# Nanobody design against Sporolactobacillus acetolactate synthase

Target, acetolactate synthase from Sporolactobacillus (possibly a single domain): MLRTIVATVSSGSNVLIRMTALMAKSAIRIESLHMQRSNTQENISRISMLVDVENERQTARYVNQLDRLVDVISVADMT

Starting nanobody, numbered sequentially along the chain: QVQLVESGGGLVQAGGSLRLSCAASGNISGNYLMGWYRQTPGSQRELVATIIMSPDYDAGNTNYVDSVKGRFTISGDNAKNTVYLQMSSLKPEDTAVYYCNLFRDDIARNRIYNYWGQGTQVTVSS

All structures and binding outcomes here are computational predictions, and none has been measured.

## CDR3 and the target's strands

The first step combines Met53Arg in CDR2 with Ile107Leu in CDR3, and the design ranks better, becoming the incumbent. Neither side chain at 53 touches the target consistently. Leu107 keeps isoleucine's contacts with target Val6, Ala7 and Ser74, including a backbone hydrogen bond to Ser74, but gives up Thr8, Ala76 and Met78. Elsewhere, binder Thr50 gains a hydrogen bond to target Asn43, while binder Tyr57 loses one to target Val70. These contacts do not clearly explain the gain.

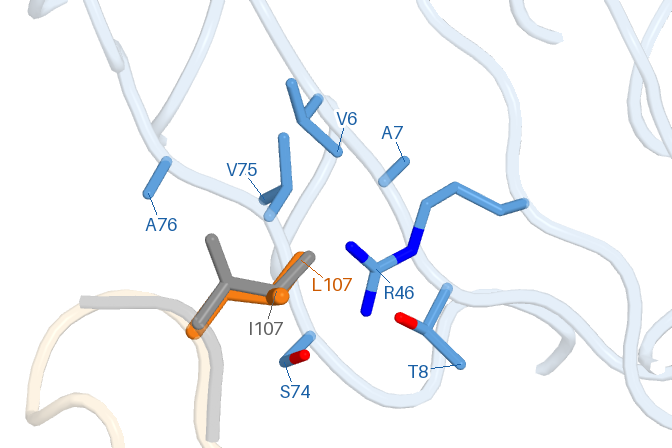
Ile107Leu near target Val6, Ala7 and Ser74, with the old side chain gray, the new one orange and target residues blue. Each close-up shows one of several predicted models, with close polar atoms joined by dashes; a bond that most other predictions lack is treated as absent in the text.

Leu33Phe in CDR1 with Leu107Phe ranks far worse. In the incumbent, Leu33 rests on target Ile44, and Leu107 on the strands carrying Val6 and Ser74. The variant has no reliable predicted binding mode. Both replacements stay hydrophobic, so a rigid ring may be too bulky at one site or both.

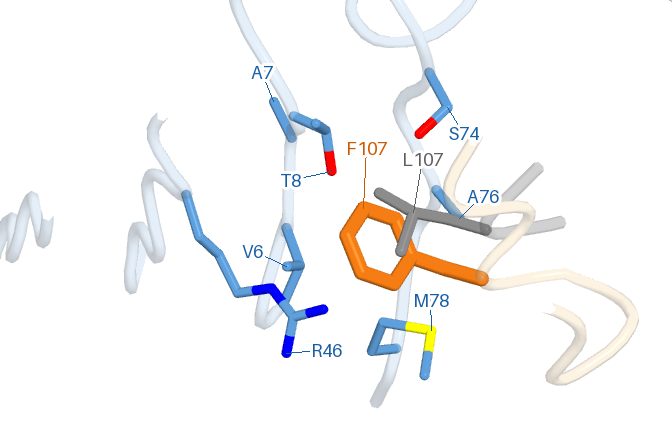
Leu107Phe near target Val6, Ala7 and Ser74.

Next come Leu107Gln and Ala108Gly, which rank far worse and leave the complex uncertain. Glutamine puts a polar amide where leucine covers target Val6 and Ala7. Ala108 only grazes target Ala76, but glycine could loosen the loop.

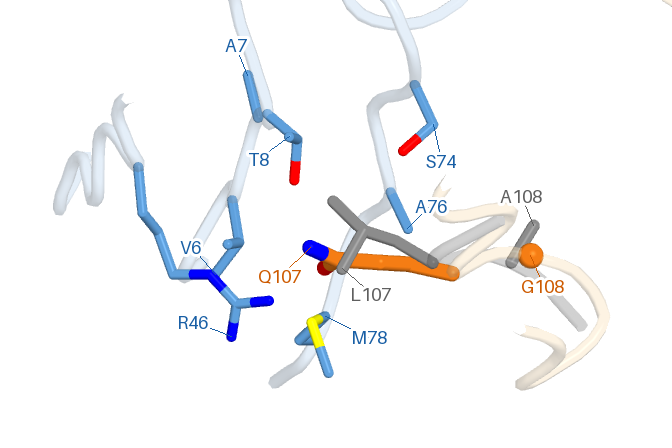
Leu107Gln and Ala108Gly, overlaid on the earlier pose, near target Val6, Ser74 and Ala76.

## CDR2 and the neighboring loops

Pairing Tyr57Asn in CDR2 with Asn101Gly in CDR3 gives a far worse ranking, with no dependable placement on the target. Tyr57 only brushes target Arg68, whereas Asn101 hydrogen-bonds to target Gln41. Losing that amide is a plausible cause, though the step does not isolate it.

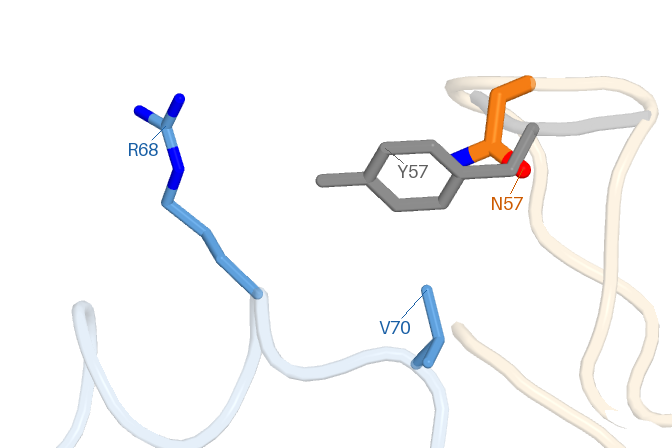
Tyr57Asn near target Arg68 and Val70.

With Ile52Ser and Tyr57Arg, the design ranks better and takes over as the incumbent. Ile52 lies against target Ser10, Asp71 and Ile73. Serine hydrogen-bonds to the first two and touches Val70, so a small hydroxyl appears to suit this partly polar site. Arg57 turns tyrosine's glancing contact into a hydrogen bond with the backbone of target Arg68. Binder Asn114 also bonds to target Gln41, while binder Arg104 lets go of target Ile73. Either replacement could account for the gain.

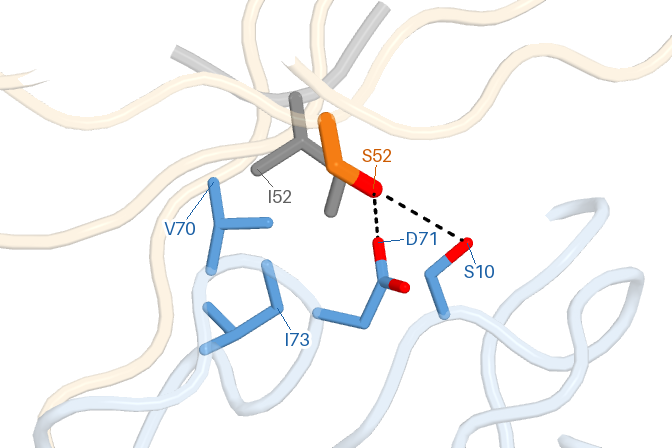
Ile52Ser near target Ser10, Val70, Asp71 and Ile73.

Asn31Met in CDR1 together with Phe103His in CDR3 ranks far worse, and the binder cannot be placed with confidence. Asn31 hydrogen-bonds to the backbone of target Leu69 and Val72, which methionine's side chain cannot reproduce. Phe103 covers target Gln41 and Ile44, and the smaller, more polar histidine may fit there less well.

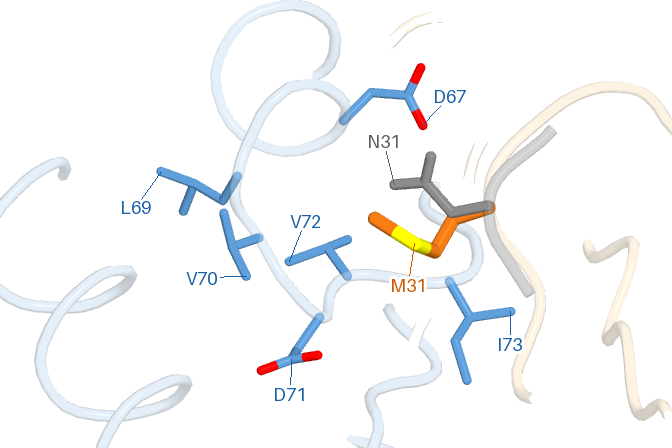
Asn31Met near target Leu69, Val70, Val72 and Ile73.

The following step, Arg53Met with Arg111Glu in CDR3, ranks better and supplies the new incumbent, with the original methionine restored. Position 53 just skims target Val70 either way, and 111 makes no lasting contact. Binder Ser54 and Arg57 now lean on target Val70 and Arg68, respectively. Binder Asn61 trades a hydrogen bond to target Asp71 for one to the Ser11 backbone, and binder Asp105 loses its salt bridge to target Arg46. Reduced positive charge might help, but the replacements' own contacts offer no explanation.

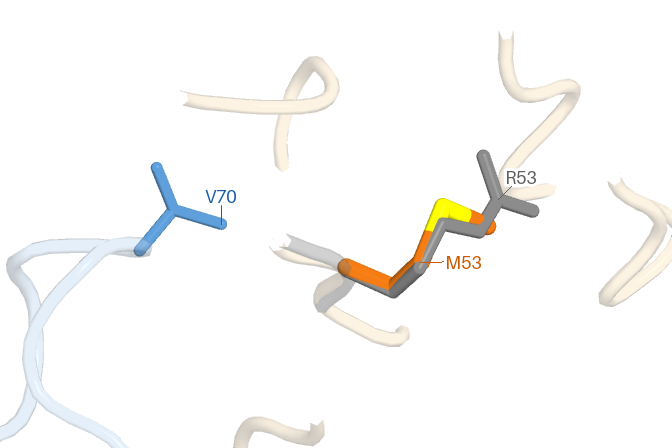
Arg53Met near target Val70.

## The patches around target Ile44 and Val6

Leu33Thr plus Met53Ile ranks far worse. Threonine, shorter and more polar than leucine, leaves target Ile44 and touches Ile73 instead, while position 53 stays marginal. Binder Arg57 also stops resting on target Arg68. The lost hydrophobic contact with Ile44 looks the likelier cause.

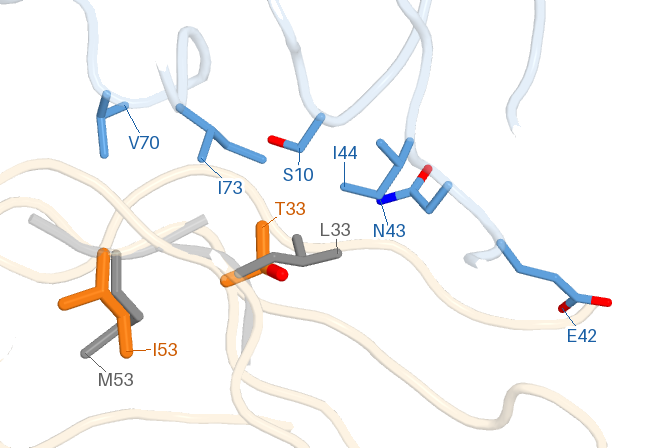
Leu33Thr and Met53Ile near target Ile44, Val70 and Ile73.

A far worse ranking also follows Arg57Val with Leu107Met. Valine touches target Val70 but cannot make arginine's hydrogen bond to the Arg68 backbone. Methionine retains leucine's current target partners, Val6, Ala7, Ser74 and Val75, and adds Arg46. Binder Asn61 and Asn63 both lose their bonds to the target Ser11 backbone. Keeping the contacts at 107 is evidently not enough.

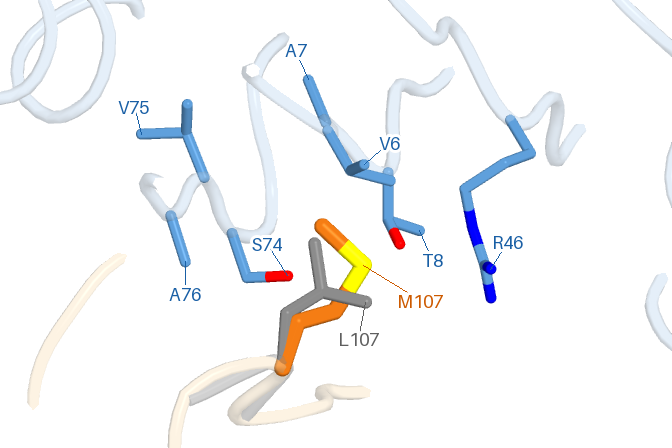
Leu107Met near target Val6, Arg46, Ser74 and Val75.

When Leu33His and Leu107Ser are made together, the design ranks far worse and no credible complex emerges. Both leucines give way to polar side chains, which probably strips hydrophobic cover from target Ile44 on one side and Val6, Ala7 and Val75 on the other.

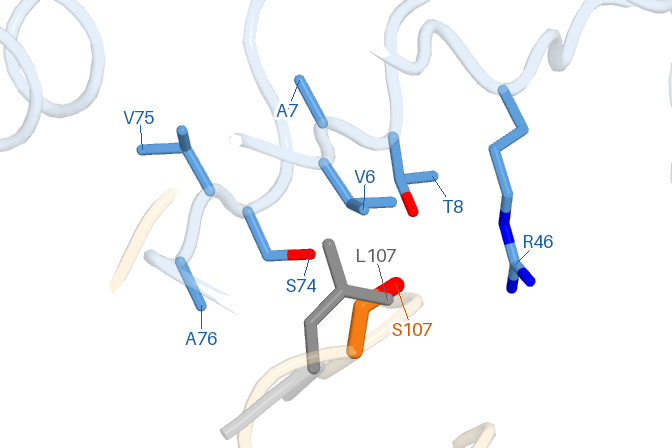
Leu107Ser, overlaid on the earlier pose, near target Val6, Ala7 and Val75.

## The target's Asp67 to Ser74 segment and nearby sites

Asn31Arg, accompanied by Thr50Asn in CDR2, ranks far worse. Arginine keeps the hydrogen bond to the target Val72 backbone but reaches to Asp67 in place of Leu69 and loses contact with Val70. Asn50 makes only faint contact with target Asn43, to which threonine hydrogen-bonds. Binder Asp105 regains its salt bridge to target Arg46 without rescuing the design, suggesting that the short polar contacts matter more.

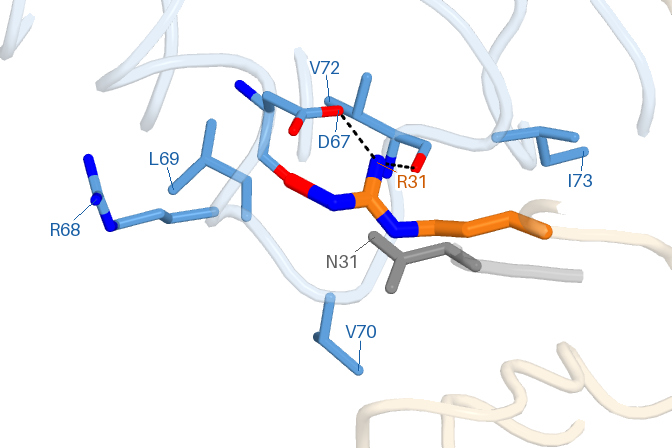
Asn31Arg near target Asp67, Leu69 and Val72.

The design carrying Ser52Leu and Leu107Ile ranks far worse than the incumbent. Leu52 touches target Val70, Asp71 and Ile73 but forfeits serine's hydrogen bonds to Ser10 and Asp71. Ile107 recovers its broader starting footprint, including target Thr8, Ala76 and Met78. Binder Asn31, meanwhile, loses its bond to target Leu69. The extra hydrophobic contact seems a poor trade for these hydrogen bonds.

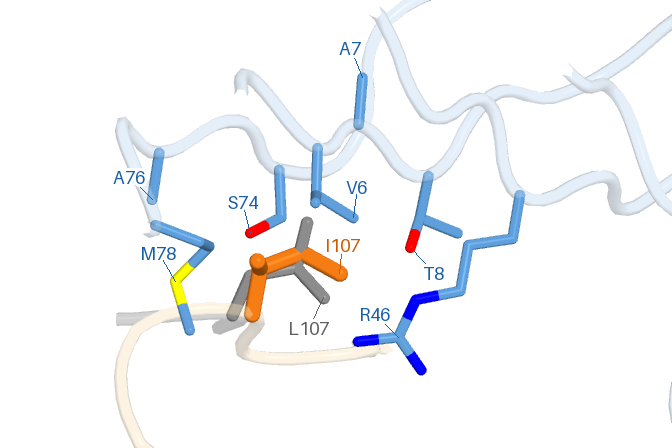
Leu107Ile near target Val6, Thr8, Ala76 and Met78.

Combining Arg57Glu with Asp105Leu in CDR3 ranks far worse, with no trustworthy pose. Arg57 sits near the like charge of target Arg68, so glutamate might seem attractive, but its carboxylate cannot donate a hydrogen bond to the backbone. Leucine at 105 also removes the group that bonds to target Thr8 and Ser74, which could mask any benefit from the charge reversal.

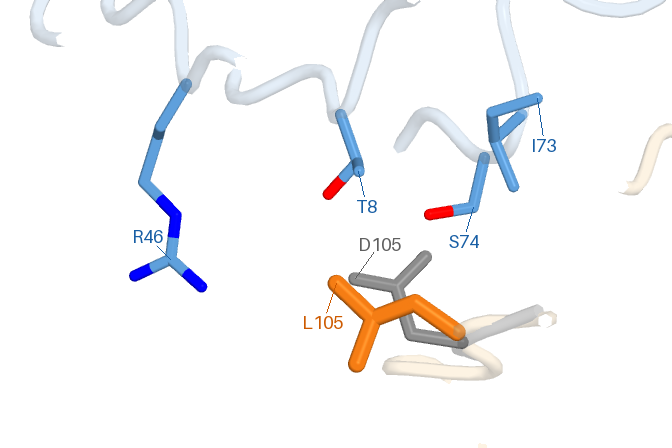
Asp105Leu, overlaid on the earlier pose, near target Thr8, Arg46 and Ser74.

For Asn31Leu with Asn101Ala, the ranking is far worse and the binding mode unresolved. Leucine is close to asparagine in size but has no amide to meet the backbone of target Leu69 and Val72. Alanine likewise cannot hydrogen-bond to target Gln41. Polar chemistry therefore seems necessary at one or both positions.

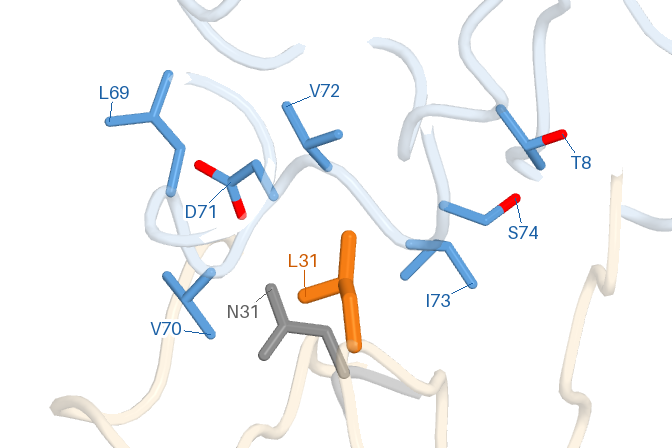
Asn31Leu, overlaid on the earlier pose, near target Leu69, Val70 and Val72.

## Positions on CDR2 and CDR3

Asp58His in CDR2 alongside Phe103Val ranks far worse. Position 58 remains peripheral, with histidine brushing target Arg68 and Val70. Valine loses phenylalanine's contact with target Ile44 and only grazes Gln41 and Ile73. Binder Thr50 and Ser52 also lose their hydrogen bonds to target Asn43 and Ser10, respectively, so removing the ring may unsettle the wider interface.

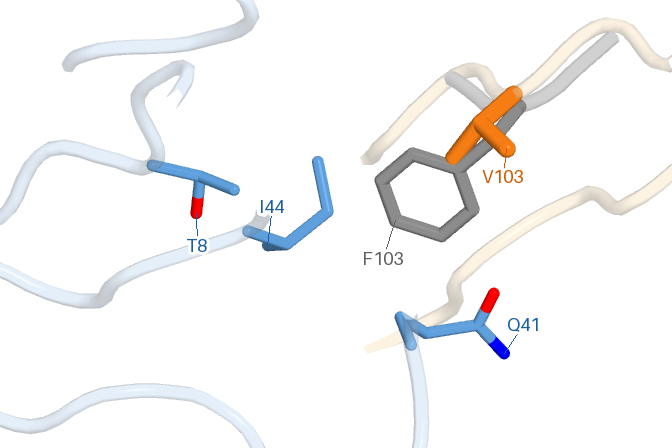
Phe103Val near target Thr8, Gln41 and Ile44.

Arg57Gly and Leu107Glu together rank far worse, leaving the binder without a convincing position. Glycine has no side chain to reach target Arg68. Glutamate brings a charge to the largely nonpolar patch around target Val6, Ala7 and Val75, where shedding water would probably be costly.

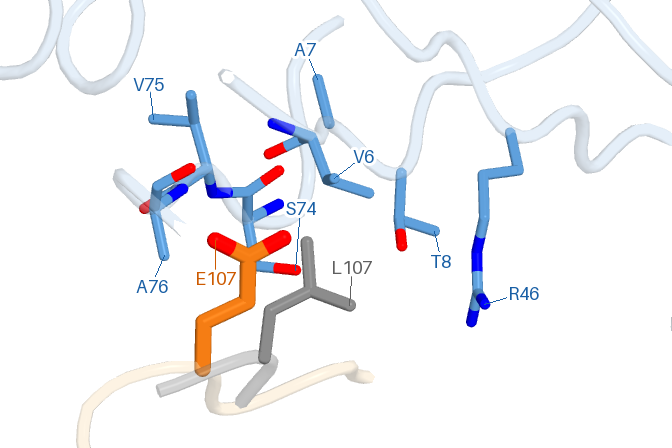
Leu107Glu, overlaid on the earlier pose, near target Val6, Ala7 and Val75.

## What the predictions favor

The best design overall is the incumbent from the seventh step: QVQLVESGGGLVQAGGSLRLSCAASGNISGNYLMGWYRQTPGSQRELVATISMSPDRDAGNTNYVDSVKGRFTISGDNAKNTVYLQMSSLKPEDTAVYYCNLFRDDLARNEIYNYWGQGTQVTVSS

It carries Ile52Ser, Tyr57Arg, Ile107Leu and Arg111Glu and ranks far better than the start, although its predicted interface is only moderately confident.

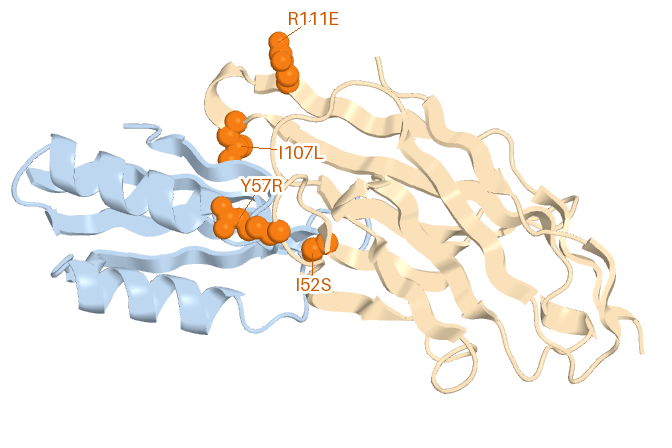
The final complex, with the target pale blue, the binder pale orange and side chains that differ from the start as orange spheres.

Every step changes two residues, so preferences at individual positions are inferences. The predictions favor hydrophobic side chains of the right size at three binder positions: Leu33 on target Ile44, Phe103 on Gln41 and Ile44, and Leu107 on Val6, Ala7, Ser74 and Val75.

Around them, the target appears to want compact hydrogen-bonding groups. Binder Asn31 meets the backbone of target Leu69 and Val72, Thr50 meets Asn43, Ser52 meets Ser10 and Asp71, Asn101 meets Gln41, and Asp105 meets Thr8 and Ser74. The longer binder Arg57 reaches the target Arg68 backbone despite the like charge. Framework residues contribute too, with Tyr37 and Leu47 against target Glu42, and Asn61 and Asn63 bonding to the target Ser11 backbone.

The predictions argue against polar or aromatic replacements for the two leucines, against shrinking Phe103, and against trading the hydrogen-bonding side chains for hydrophobic ones. Extra contacts alone are a poor guide, as is the salt bridge to target Arg46, which appears in much worse designs and is absent from the best.